# Substitutions in a minibinder against phosphopantetheine adenylyltransferase

Target, phosphopantetheine adenylyltransferase from Porphyromonas: MKRIGFFAGSFDPFTLGHADIVARALKIFDEVVIGIGTHPTKKPFFTSEQRALQIETVYAQEPRVRVVSYSGMTIEAAKQCGAQFLIRGVRSTSDFEYEQSISQINDHLQGPMTVLLFGAQGLLHISSSMVRELLSWNLDVSDYVPSGMPLTFD

Starting design, a 92-residue minibinder and the first current lead: EEELFERIAERLKLDSPEDREVLALLLKAARIIDEKARQSDIDVDEDIFDQLREIGMLAFAGRNREEVEEIFEELVEELREIAEERKRRRRQ

Every structure and every effect described here is computed, with each predicted complex judged at its binding interface; nothing has been measured.

## Helix 2 beside S101 and H108

Step 1, substitution K28R; predicted standing against the current lead: matches it. Binder residue 28 lies on helix 2, where the lysine only grazes target S101. The arginine forms a hydrogen bond to S101, while binder E18 loses its own to target H108. Both side chains are long and positively charged, which may be why so little changes. The starting design remains the lead.

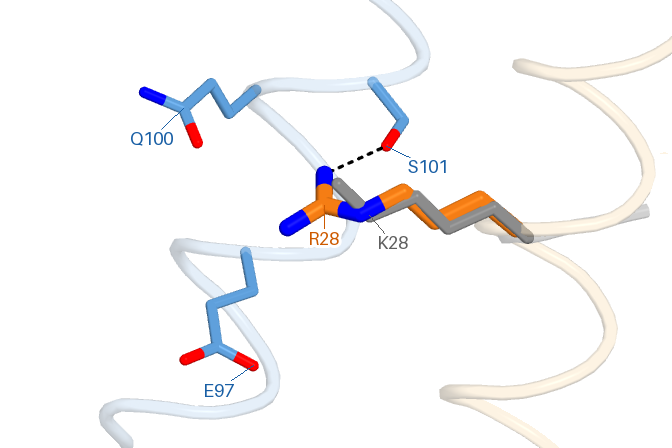
Close-up of K28R beside target residues E97, Q100 and S101, with the old side chain in gray, the new one in orange and the target in blue. Dashes in these pictures mark polar contacts in a single prediction; the text goes by what most predictions agree on, which may be fewer bonds.

Introduced into the current lead, V22Y is predicted to produce no net change in binding to the target. V22, also on helix 2, rests against target H108. The tyrosine keeps that contact and adds one with target I105. The larger aromatic ring probably finds room here, but the extra contact brings no predicted benefit. The lead is unchanged.

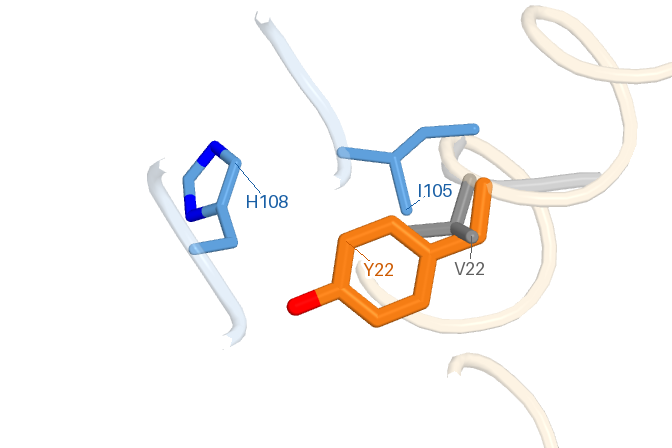
Close-up of V22Y with target residues I105 and H108.

## The middle of helix 3 and its neighbors

Introducing A29L, I48E and R53I together into the binder lowers its predicted affinity for the target by a large margin. In the lead, A29 on helix 2 and I48 on helix 3 both pack against target Y98, while R53 on helix 3 makes only slight contact with target H39. The model no longer places the complex with confidence, so the new contacts cannot be read. One plausible problem is the acidic glutamate replacing a greasy isoleucine beside Y98, but the three changes are not separated. The lead stays as it was.

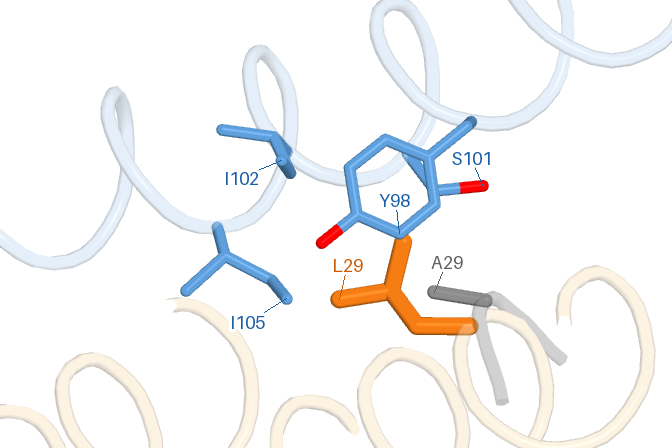
Close-up of A29L with target residues Y98, S101, I102 and I105.

For the E54D variant, we'd expect binding to be on par with the current lead's. E54, on helix 3, packs on target M73 and hydrogen-bonds to both the backbone and the side chain of target T74. The shorter aspartate keeps only the M73 contact. Nearby, binder L58 trades M73 for target L109. The retained negative charge may help this position tolerate the change; the T74 bonds, at least, do not look decisive. The lead is kept.

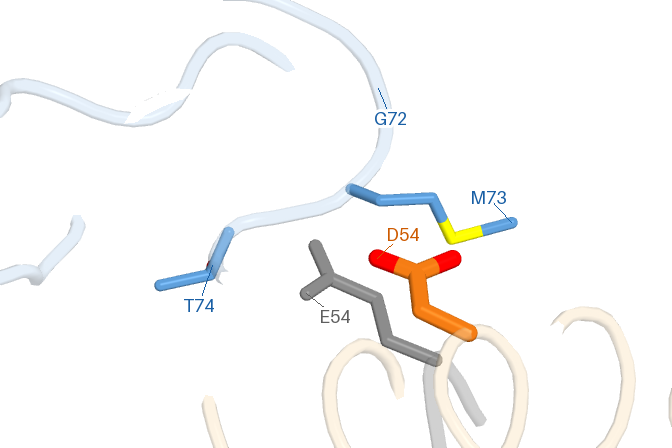
Close-up of E54D with target residues G72, M73 and T74.

The Q51S substitution is predicted to reduce affinity for the target. On helix 3, Q51 hydrogen-bonds to target R88 and Y98 and also packs on Y98. Serine is much shorter and barely reaches either residue, which is the likely reason for the loss. E18's hydrogen bond to H108 disappears too, but it also disappeared with K28R, at no predicted cost. Q51 stays in the lead.

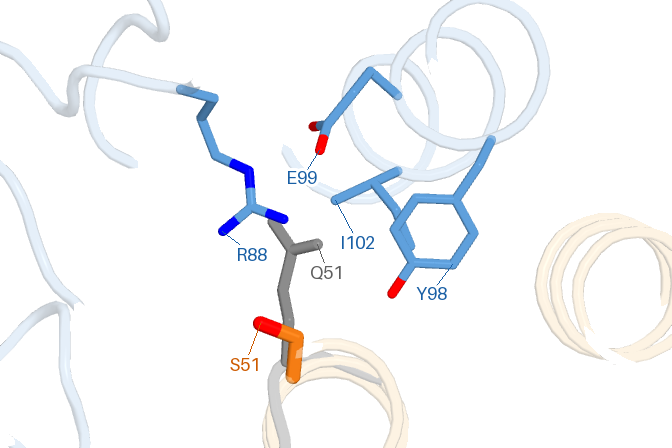
Close-up of Q51S with target residues R88, Y98, E99 and I102.

Step 6, substitution set K36Q, E54R and R91Q; predicted standing against the current lead: underperforms it, by a wide margin. The lead has a salt bridge from K36 on helix 2 to target D95, another from R91 on helix 4 to target E133, and the E54 contacts with M73 and T74. No confident placement of the altered complex emerges. Removing or reversing three charges at once may undo this pairing, though the blame cannot be divided among them. The set is dropped.

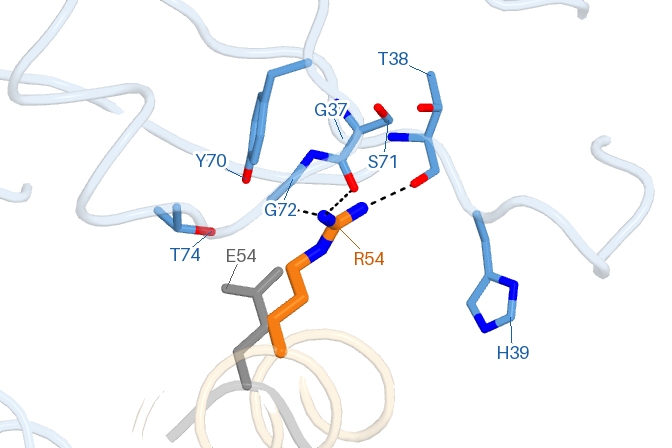
Close-up of E54R with target residues G37, T38, H39, Y70, S71, G72 and T74.

## Along helix 2, from H108 to the loop

Introduced into the current lead, the set E18R, R53Y and R63K is predicted to produce a gain in binding to the target. At the H108 end of helix 2, E18 hydrogen-bonds to H108; the arginine instead bonds to that residue's backbone and packs against it. Y53 loses the slight contact with H39, and residue 63, in a loop, has no steady target contact before or after. Arginine's longer side chain may explain the broader contact with H108, but no variant shows which change brings the gain. All three are carried forward in a new lead.

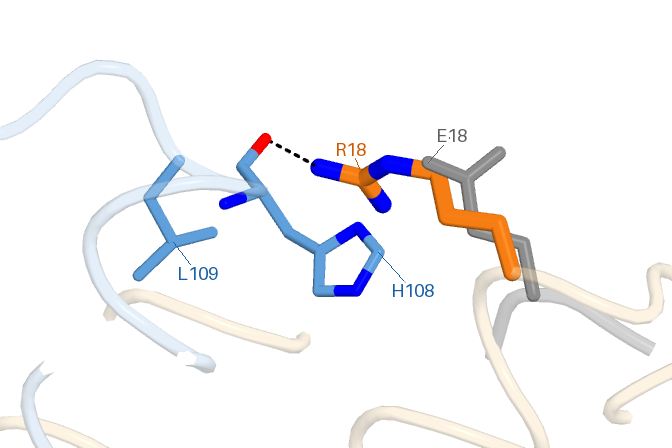
Close-up of E18R with target residues H108 and L109.

Introducing A29G, I32V and I42Y into the binder lowers its predicted affinity for the target. On helix 2, G29 barely touches target Y98 and S101, whereas A29 packs on Y98. V32 keeps the contacts of I32 with target S94, E97 and Y98. In the loop after helix 2, residue 42 touches its surroundings only lightly either way, with target D95 replacing L124 beside R91. The missing methyl group at position 29 fits the loss, but the changes are not tested apart. The lead stands.

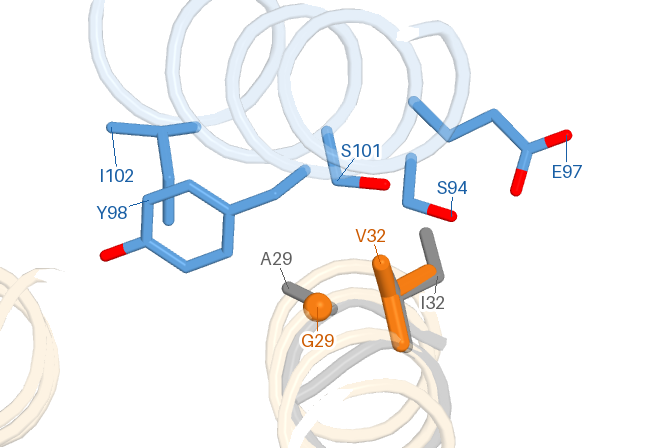
Close-up of A29G and I32V with target residues S94, E97, Y98, S101 and I102.

## Where helices 2 and 3 meet Y98 and L109

For the variant carrying A29R, I48A and I55L, we'd expect binding to be far weaker than the current lead's. A29 and I48 pack on target Y98, and I55 on helix 3 packs on target I105. The model finds no trustworthy arrangement for the altered complex. A long, charged arginine is an unlikely replacement for a small alanine against Y98, yet its share of the loss remains unknown. The lead is unchanged.

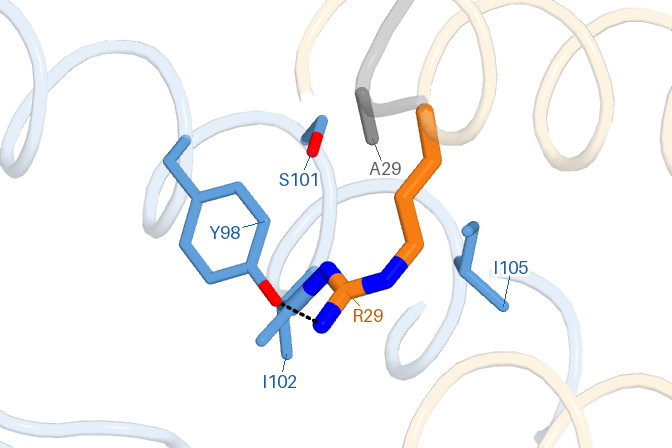
Close-up of A29R with target residues Y98, S101, I102 and I105.

The A59T substitution is predicted to reduce affinity for the target. A59, on helix 3, packs on target L109. Threonine touches L109 and I105 only lightly, even though neighboring L58 gains a contact with L109. The added bulk and polar hydroxyl probably suit this greasy spot less well. Alanine is retained.

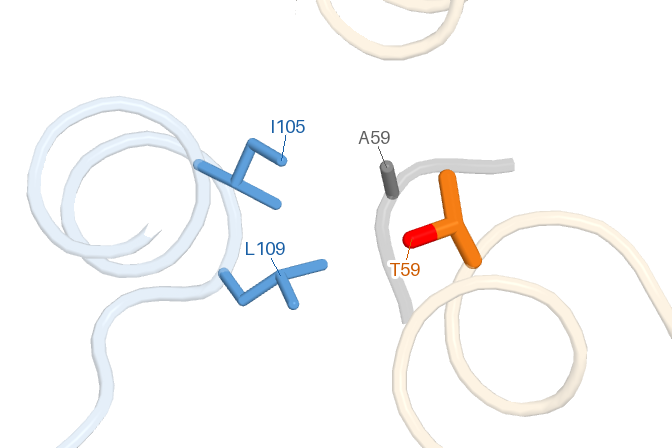
Close-up of A59T with target residues I105 and L109.

## The loop, helix 3 and H108

Step 11, substitution set I42D, D43N and A59F; predicted standing against the current lead: underperforms it, by a wide margin. D42 loses the light contacts with target R91 and L124. N43 keeps the backbone hydrogen bond to R91 but not the bond to target S127. F59 packs on target I105, H108 and L109, while R18 loses its bond to the H108 backbone and Q51 its bond to R88. The large ring may disturb its surroundings, but the set does not isolate that effect. The lead stays.

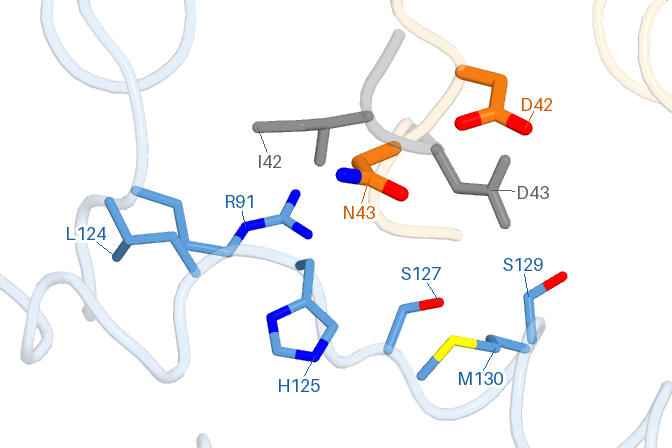
Close-up of I42D and D43N with target residues R91, L124, H125, S127, S129 and M130.

Introduced into the current lead, V22I is predicted to produce no net change in binding to the target. Valine and isoleucine both pack on target I105 and H108. They are similar greasy side chains, so a level result is unsurprising. Valine remains.

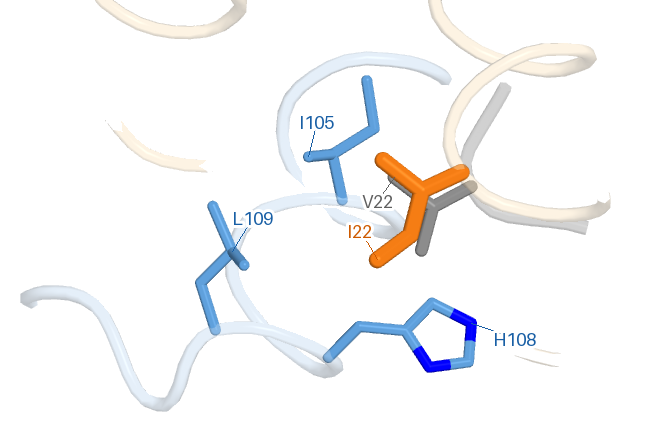
Close-up of V22I with target residues I105, H108 and L109.

## Residue 29, the loop and residues 50 and 51

Introducing A29W into the binder sharply lowers its predicted affinity for the target. This is a single change, at the helix 2 position where alanine packs on Y98, and it leaves the model without a confident placement. Tryptophan is probably too bulky for the space that alanine fills. The lead keeps A29.

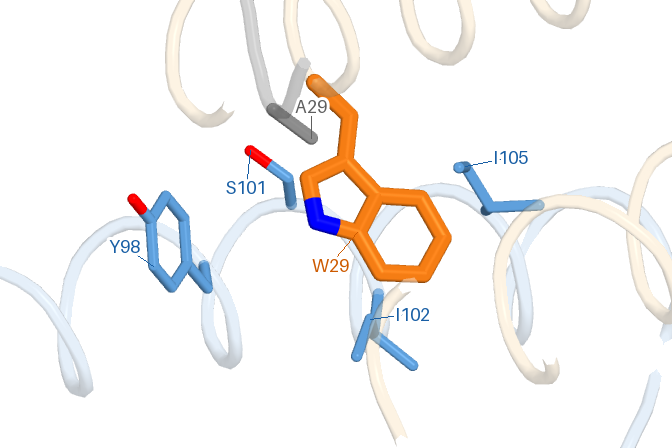
Close-up of A29W with target residues Y98, S101, I102 and I105.

For the variant carrying I42W, D50S and Q51M, we'd expect binding to be far weaker than the current lead's. W42 gains packing on target S94 and Y98, but S50 loses D50's hydrogen bond to target H39. M51 packs on R88 and I102 without Q51's hydrogen bonds to R88 and Y98, and A29 no longer packs on Y98. Losing polar partners at position 51 agrees with the Q51S result, though the other two changes may contribute. The lead is kept.

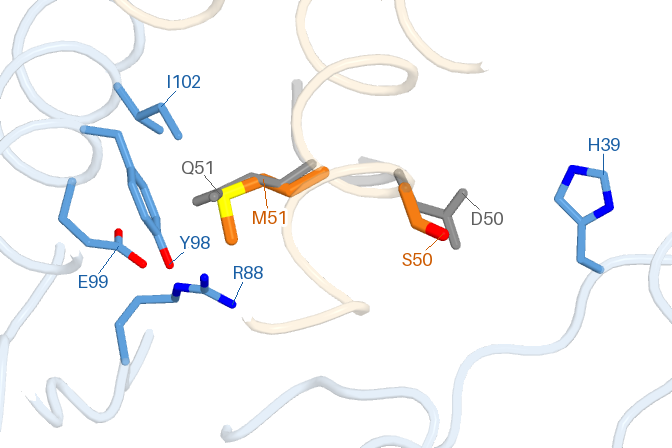
Close-up of D50S and Q51M with target residues H39, R88, Y98, E99 and I102.

## Helix 2 at residues 22 and 36

The V22L substitution is predicted to be neutral with respect to affinity for the target. Leucine, like valine, packs on target I105 and H108. Binder A59 loses its contact with L109, without a visible penalty. Another greasy side chain appears to serve equally well here, and the lead does not change.

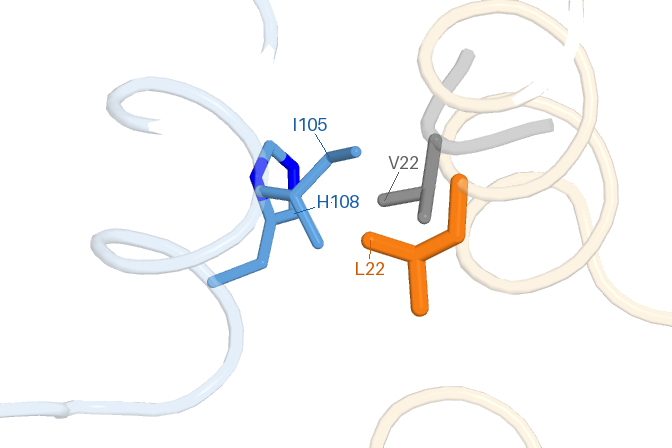
Close-up of V22L with target residues I105 and H108.

Step 16, substitution K36M; predicted standing against the current lead: outperforms it. K36, toward the loop end of helix 2, forms a salt bridge with target D95 but also sits near the like charge of target R91. Methionine gives up both interactions and packs on target S94. Elsewhere, binder E21 gains a hydrogen bond to H108 and I42 packs on R91. Relief from the repulsion may outweigh the lost salt bridge. M36 joins the lead.

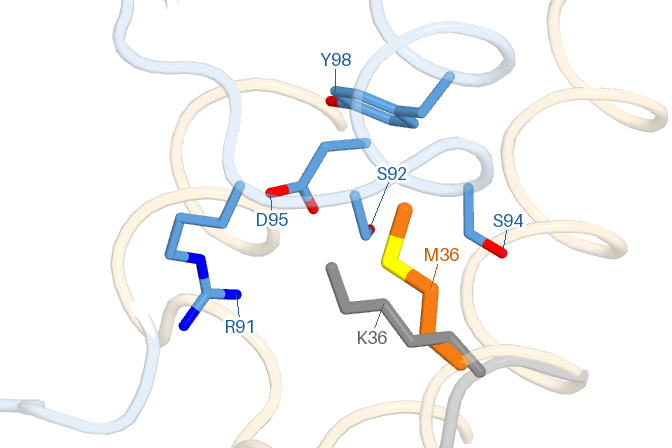
Close-up of K36M with target residues R91, S92, S94, D95 and Y98.

The overall best design is this last lead, which carries E18R, K36M, R53Y and R63K and has a confident predicted interface.

Final design: EEELFERIAERLKLDSPRDREVLALLLKAARIIDEMARQSDIDVDEDIFDQLYEIGMLAFAGKNREEVEEIFEELVEELREIAEERKRRRRQ

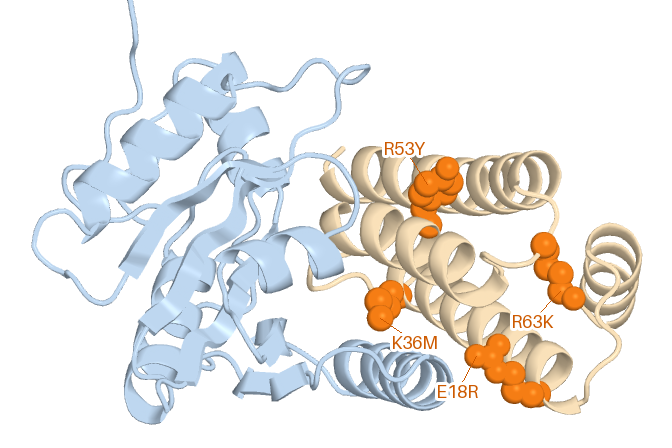
The whole final complex, with the target in pale blue, the binder in pale orange and the side chains that differ from the start as orange spheres.

## What this target wants from a binder

The predictions favor two helices packed around target Y98, I105 and L109, with polar contacts around them. On helix 2, position 29 favors alanine: tryptophan alone is strongly unfavorable, and the sets containing glycine, leucine or arginine also lose. Position 22 accepts valine, isoleucine, leucine or tyrosine equally, so it needs a greasy or aromatic surface more than an exact shape. Position 28 accepts either lysine or arginine. Position 36 favors methionine over lysine, while arginine at 18 is promising but unproven apart from its companions.

On helix 3, position 51 favors glutamine, which can both pack on Y98 and hydrogen-bond to it and R88. Position 59 favors small alanine over threonine. Position 54 tolerates either acidic residue. I48, I55 and L58 supply greasy contacts, and D47 hydrogen-bonds to S10, but none of these four is tested alone.

The predictions advise against bulk at position 29 and shortening the side chain at 51. They also urge caution with changing several charges or core contacts together, since such sets often lose heavily without revealing which change is responsible.